The starting design is a 66-residue minibinder against 3-hydroxyisobutyrate dehydrogenase.

Target sequence: SKHNFAFLGVGAASSGKLTFMVGGAEEEFTAAKELLTCMGANVVYCGQVGTGQAAKICNNMLLAIGMIGTSETMNLGIRLGLDPKLLAKILNMSSGRCWSSDTYNPVPGVMEGVPSGNNYQGGFGTQLMAKDLGLAQNTATNTKTPVPLGSLAHQMYRMMCARGYANKDFSSVFQFLREEEEEEGQGQGQ

Starting binder: GMSLEVGPETVTLTIGDETKTFPKKDFKHLEIFVAADEGQAYFDLSNEDELEAFFEFLAEVVEALN

The two are predicted to dock like this:
Amino acid sequence: SKHNFAFLGVGAASSGKLTFMVGGAEEEFTAAKELLTCMGANVVYCGQVGTGQAAKICNNMLLAIGMIGTSETMNLGIRLGLDPKLLAKILNMSSGRCWSSDTYNPVPGVMEGVPSGNNYQGGFGTQLMAKDLGLAQNTATNTKTPVPLGSLAHQMYRMMCARGYANKDFSSVFQFLREEEEEEGQGQGQ
Amino acid sequence: GMSLEVGPETVTLTIGDETKTFPKKDFKHLEIFVAADEGQAYFDLSNEDELEAFFEFLAEVVEALN
């Protein structure tokens, strides 16, 4: 759904704490605070209506940039002859570490239990990331905020949608980058 | 244990022997962004379908915590 981004599996929710970032009038936050706190969740009041969407847009822009960065870096290292599991370990022990490298690695065979190990099935769809990046771009334009990497990420995810990646997890940008490198071989008899 | 029962106009949270009931209408002016290590979700609760989806999501979360 365009209103829901839910690649949380039931098992994933049980393994980590959930944070609920609530937007709305502060006096109307009371019921949400009470219910969610009773459930043991972390609850944060973010401000008036719109601030929850703003937080989501910012988070997802950073996720997209990070996934592209992780994907390009892993691809470069593989081309240089580094073992992908070793390279991921090095990144995750060093200042290059991010969620995309240590929790959601895009390279098939590097990490168990993530979509890259299952042909990018499940997870968070490329078309949903493209939509969120579009919202981020619109917001940036309206606020005169420069987002050069966010804008590039938006275009990349839109290109992926046009090339059959719309329903694959957004980490499939790794596969997209490698297929662009192989286009001459694909065009051999065509 | 913990359980969350989603009714037509209310939700009821039970923790052990204690229960609390919340009218769904008290949430209708909120938006909620949910984050975890493995993912996220967003709900605009002023939309009736999303309000229902939010409570169904919470019921699933509570069930997973058991």

All structures and binding outcomes here are computed, and none is measured.

The binder's fourth strand pairs with a target strand, with backbone hydrogen bonds from Glu31, Phe33 and Ala35 to target Gly23, Met21 and Thr19. The binder's helix covers target Phe20 and Met39, its early strands meet the target helix carrying Glu34 and Leu35, and its fifth strand reaches target Lys56 and Asn60. Each variant is made from, and compared with, the best design so far.

L30Q changes a binder loop leucine that rests against target Val22 and Glu28. With L30Q, predicted binding is essentially unaffected. Gln30 keeps the contact with target Val22 and hydrogen bonds to the backbone of target Glu28, perhaps an even trade of packing for a polar bond. Leu30 stays.

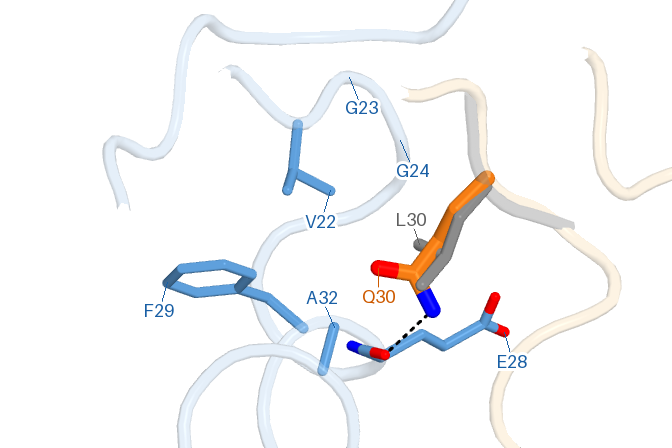
L30Q beside target Val22 and Glu28, with the old side chain gray, the new one orange and target residues blue. Each close-up shows one of several predicted models, with close polar atoms joined by dashes; the text goes by what most predictions agree on, which may be fewer bonds.

V34A trims a side chain on the binder's pairing strand that touches target Phe20. For this variant, predicted affinity improves. Ala34 still reaches target Phe20, while binder Ala36 gains contact with target Leu18 and binder Asp37 with target Thr103. The smaller residue may let the strand settle closer. V34A is carried forward.

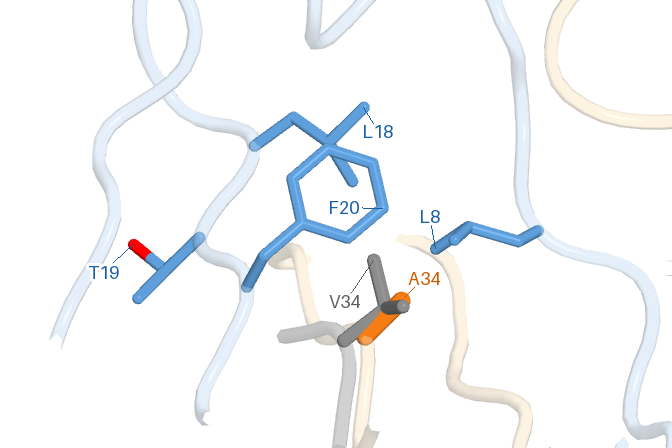
V34A with target Leu8, Leu18, Thr19 and Phe20.

A34L+L65K enlarges that alanine over target Phe20 and replaces a binder helix leucine touching target Ala13 and Met39. The pair is worth a look, because it impairs modelled binding. Leu34 reaches target Leu8, Leu18 and Phe20, and Lys65 meets target Ser14, but the contacts just gained by binder Ala36 and Asp37 disappear. Bulk may displace the strand, or lysine may suit the nonpolar patch poorly. Neither is kept.

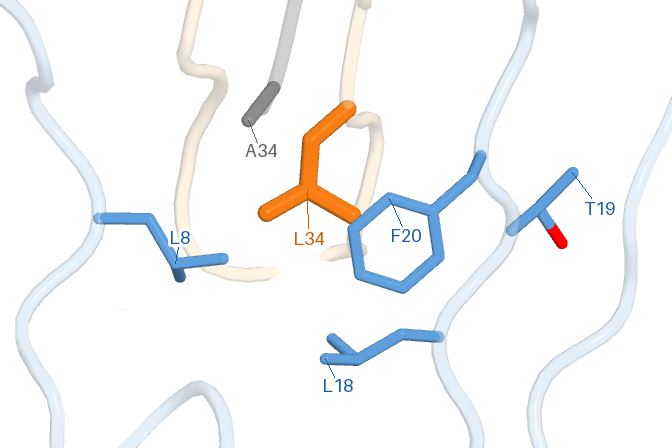
A34L with target Leu8, Leu18 and Phe20.

Y42H+A64S alters the binder's fifth-strand tyrosine, which lies against target Gln53 and Lys56, and a helix alanine on target Val10. The computed verdict is worsened binding. His42 adds hydrogen bonds to target Asn4 and Gln53, and Ser64 keeps its neighbor, but binder Phe33 loses target Ala55 and Asn59. That lost packing may outweigh the new bonds, and the pair is dropped.

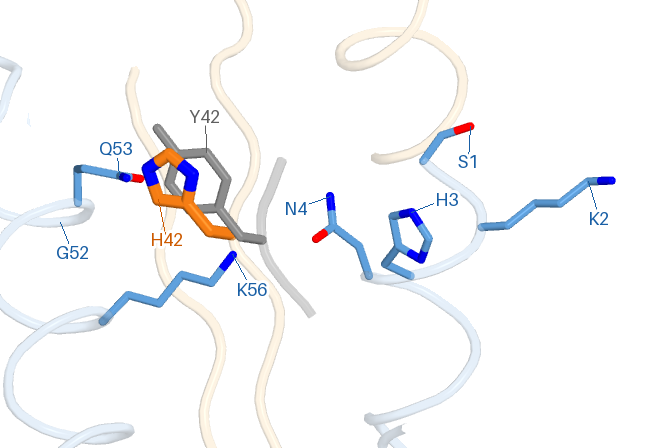
Y42H with target Asn4, Gly52, Gln53 and Lys56.

H29N replaces a binder loop histidine that touches and hydrogen bonds to target Glu28. Against the best design so far, predicted affinity is lower. Asn29 makes both interactions too, and only the contact between binder Leu30 and target Gly24 goes, so the contacts explain little. His29 stays.

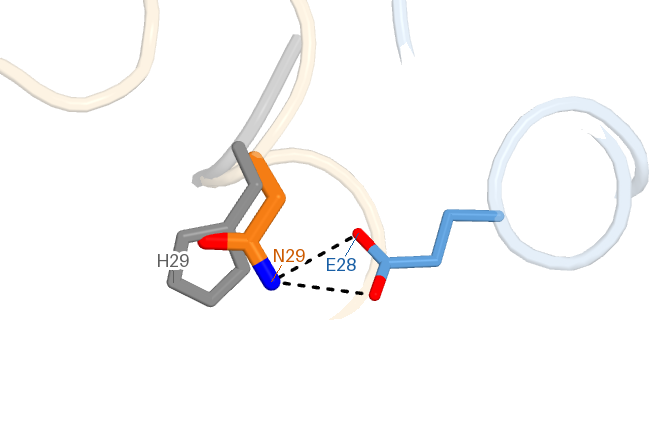
H29N beside target Glu28.

E38N shortens a binder loop glutamate that sits against target Ala12 and bonds to its backbone. Carrying E38N, the binder is expected to bind less well. Asn38 only grazes target Phe7 and Gly9, and binder Asp37 leaves target Thr103. The loop seems to lose an anchor with nothing in return, and the substitution is set aside.

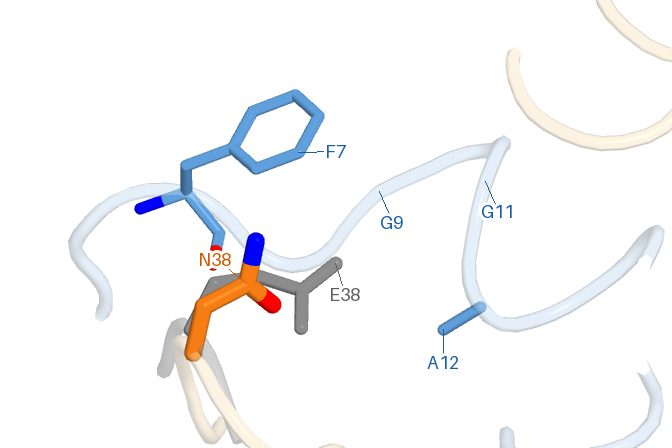
E38N with target Phe7, Gly9 and Ala12.

E38H+A53E changes the same glutamate on target Ala12, along with a binder helix alanine that scarcely reaches target His3. With this pair, predicted binding improves. His38 only brushes target Phe7 and Thr103, whereas Glu53 forms a salt bridge with target Lys2. The new charge pair is a plausible cause, although this variant cannot separate the substitutions. Both are carried forward.

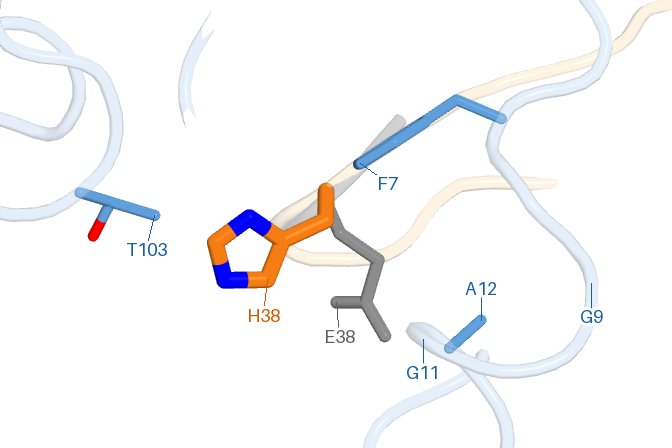
E38H with target Phe7, Ala12 and Thr103.

F33E+Y42S removes two binder rings: Phe33, lying against target Met21, Ala55, Lys56 and Asn59, and Tyr42, against target Gln53 and Lys56. For this variant, computed affinity declines sharply. Glu33 preserves the strand pairing but has only target Met21 and Gly52 to rest on, while Ser42 hydrogen bonds to target Lys56. These polar groups probably cannot replace the broad aromatic cover on the target helix. Both rings stay.

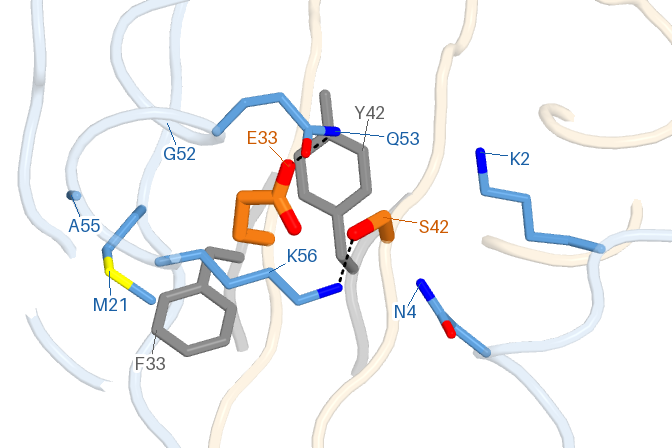
F33E+Y42S with target Met21, Gly52, Gln53, Ala55 and Lys56.

A35L enlarges a binder strand alanine whose backbone bonds to target Thr19. It merits a note because it impairs predicted binding. Leu35 keeps that bond and adds contact with target Met21, but binder Ala36 comes off target Leu18. As at position 34, extra bulk may disturb the seating of the strand. The leucine is not kept.

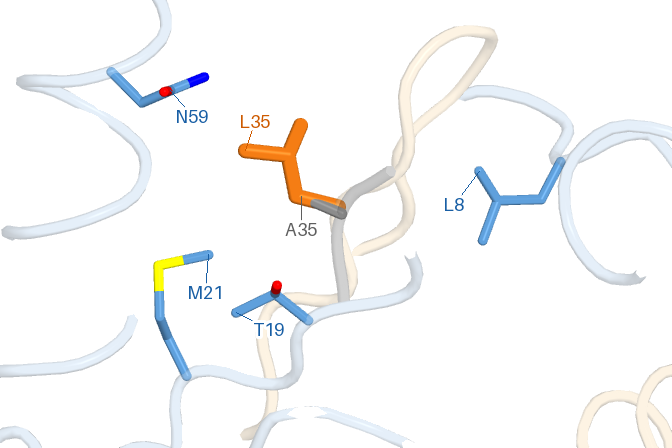
A35L with target Thr19, Met21 and Asn59.

F33R+A35S+F43L changes the binder ring between target Met21 and Lys56, the alanine paired with target Thr19, and a fifth-strand phenylalanine with no lasting target contact. The modelled verdict is much worse binding. Ser35 keeps its backbone bond and Leu43 finds target Phe5, but Arg33 retains only target Met21. Loss of the ring at 33 is again a likely cause, though it is not isolated. All three are dropped.

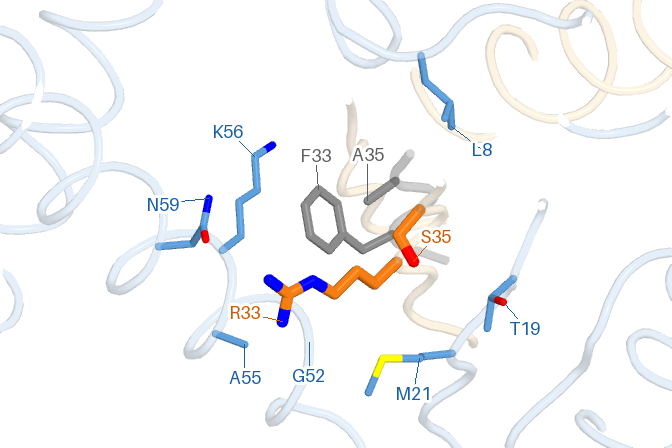
F33R+A35S with target Thr19, Met21, Ala55, Lys56 and Asn59.

Q40T shortens the binder's fifth-strand glutamine, which hydrogen bonds to target Asn60. Predicted affinity is far lower than for the best design so far. Thr40 makes only glancing contact with target Asn4, Asn59 and Asn60. Its hydroxyl presumably cannot reach as far as the glutamine amide. Gln40 stays.

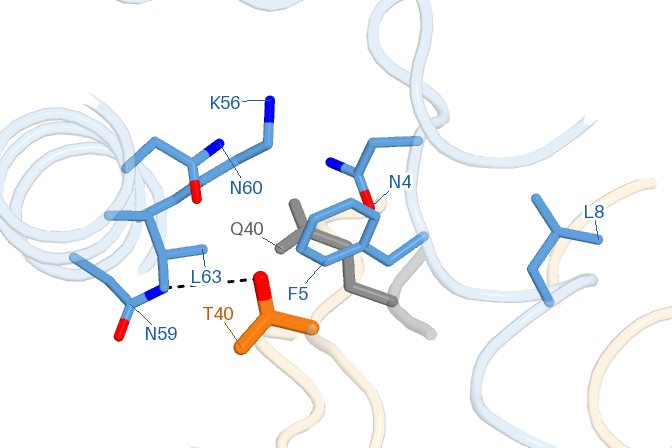
Q40T with target Asn4, Asn59 and Asn60.

Y42L+L65M replaces the binder tyrosine on target Gln53 and Lys56 and a helix leucine now only skimming target Ala13 and Met39. Carrying both, the binder is greatly impaired in predicted binding. Leu42 touches target Gly52 and Gln53 but misses Lys56, and Met65 remains peripheral. Binder Glu31 also loses its bond to the backbone of target Gln53, suggesting that the tyrosine helps seat this region. The pair is discarded.

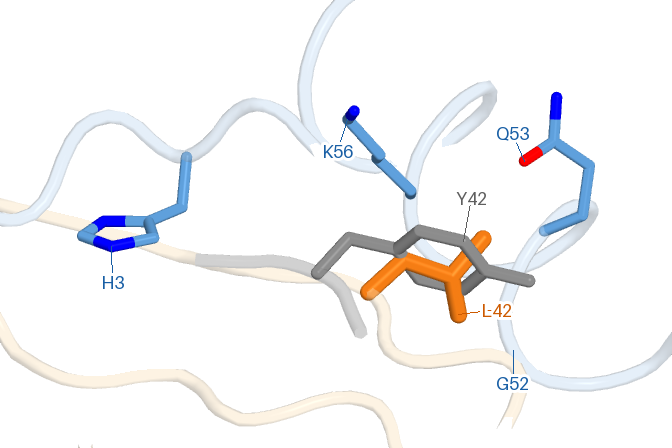
Y42L with target Gly52, Gln53 and Lys56.

Q40Y puts a ring in place of the binder amide bonded to target Asn60. With Q40Y, modelled binding suffers badly. Tyr40 loses that bond and makes no firm contact, while binder Phe33 parts from target Ala55, Lys56 and Asn59. Since shorter and bulkier residues both fare poorly, the site appears to need glutamine's reach and hydrogen bonding. Gln40 is retained.

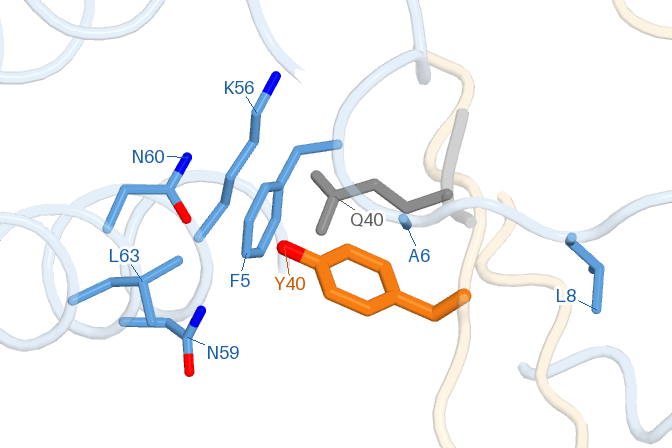
Q40Y with target Lys56, Asn59 and Asn60.

L30Q+A35S+N47D revisits the binder leucine on target Val22 and Glu28 and the alanine paired with target Thr19, and changes a loop asparagine with no regular target partner. For this variant, predicted affinity improves. Gln30 bonds to the backbone of target Glu28, Ser35 keeps the strand pairing, and Asp47 finds no stable contact. Binder Glu31 gains target Val49, and binder Phe43 gains target His3. L30Q alone was neutral in the starting design, and the contacts single out no cause here. All three are carried forward.

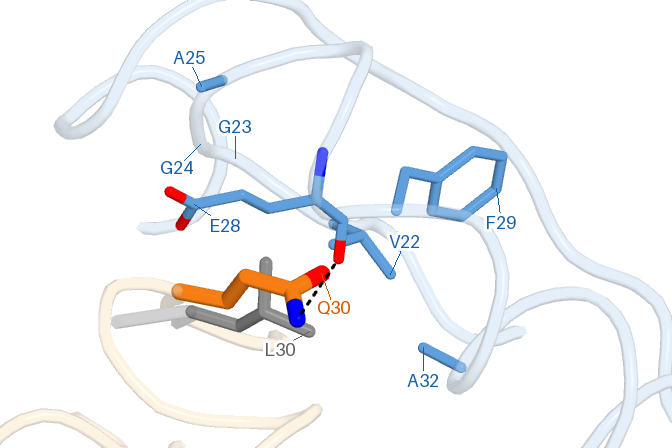
L30Q with target Val22, Gly24 and Glu28.

K20N+F27L+V62L changes a binder strand lysine salt-bridged to target Glu34, a loop phenylalanine on target Ala31, Ala32 and Leu35, and a helix valine on target Met39. The set deserves attention because it severely impairs computed binding. Asn20 loses the bridge, Leu27 falls short of target Leu35, and Leu62 still meets target Met39. Either loss could loosen the hold on this target helix. None is kept.

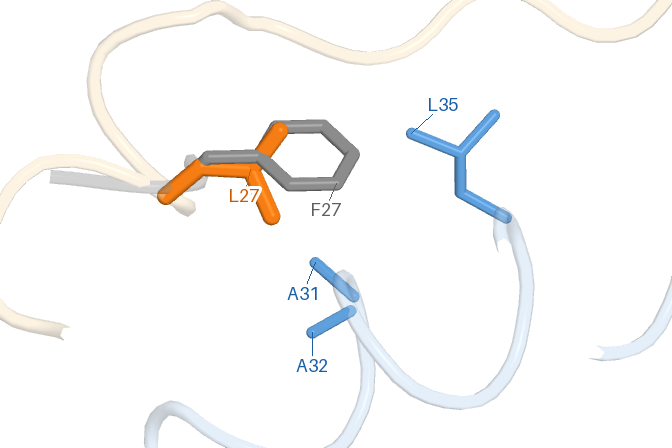
F27L with target Ala31, Ala32 and Leu35.

E53A restores alanine in the binder helix, where Glu53 now only brushes target Ser1 and His3. The predicted verdict is far worse binding. This variant cannot be placed reliably on the target, so its contacts are unknown. Attraction to the target's positively charged N-terminal end may matter, but that is uncertain: the bridge to target Lys2 is already absent, and earlier designs dock with Ala53. Glu53 stays.

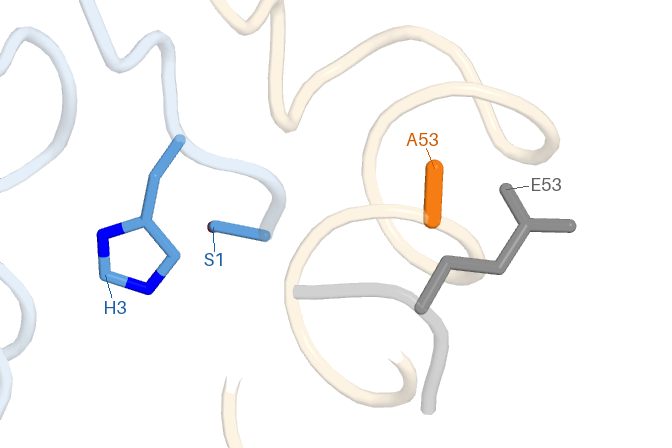
E53A with target Ser1 and His3.

The best design overall is L30Q+V34A+A35S+E38H+N47D+A53E. It has a confidently modelled interface and is predicted to bind far better than the start.

Final binder: GMSLEVGPETVTLTIGDETKTFPKKDFKHQEIFASADHGQAYFDLSDEDELEEFFEFLAEVVEALN

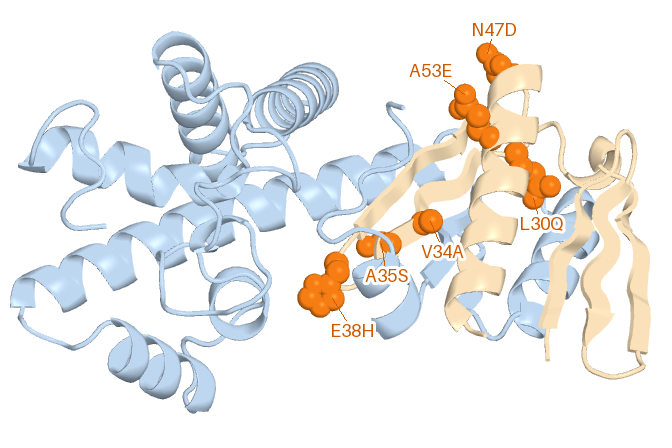
The final complex, with the target pale blue, the binder pale orange and side chains that differ from the start as orange spheres.

The predictions favor a binder whose positions 31, 33 and 35 pair with the target strand from Thr19 to Gly23, with binder Glu31 also bonding to the target backbone from Gly50 to Gln53. Small side chains suit this strand: alanine at 34, and alanine or serine at 35. Against the target helix bearing Lys56 and Asn60, they favor the binder's Phe33 and Tyr42 rings, though these are only tested in combinations, and its Gln40 amide, which is tested alone.

Elsewhere, the favored binder keeps nonpolar helix residues over target Phe20 and Met39, Lys20 opposite target Glu34, Phe27 on target Leu35, His29 beside target Glu28, and Glu53 near the target's N-terminus. The predictions argue against leucine at binder positions 34 or 35, threonine or tyrosine at 40, and trading the interface rings at 27, 33 and 42 for smaller or charged side chains.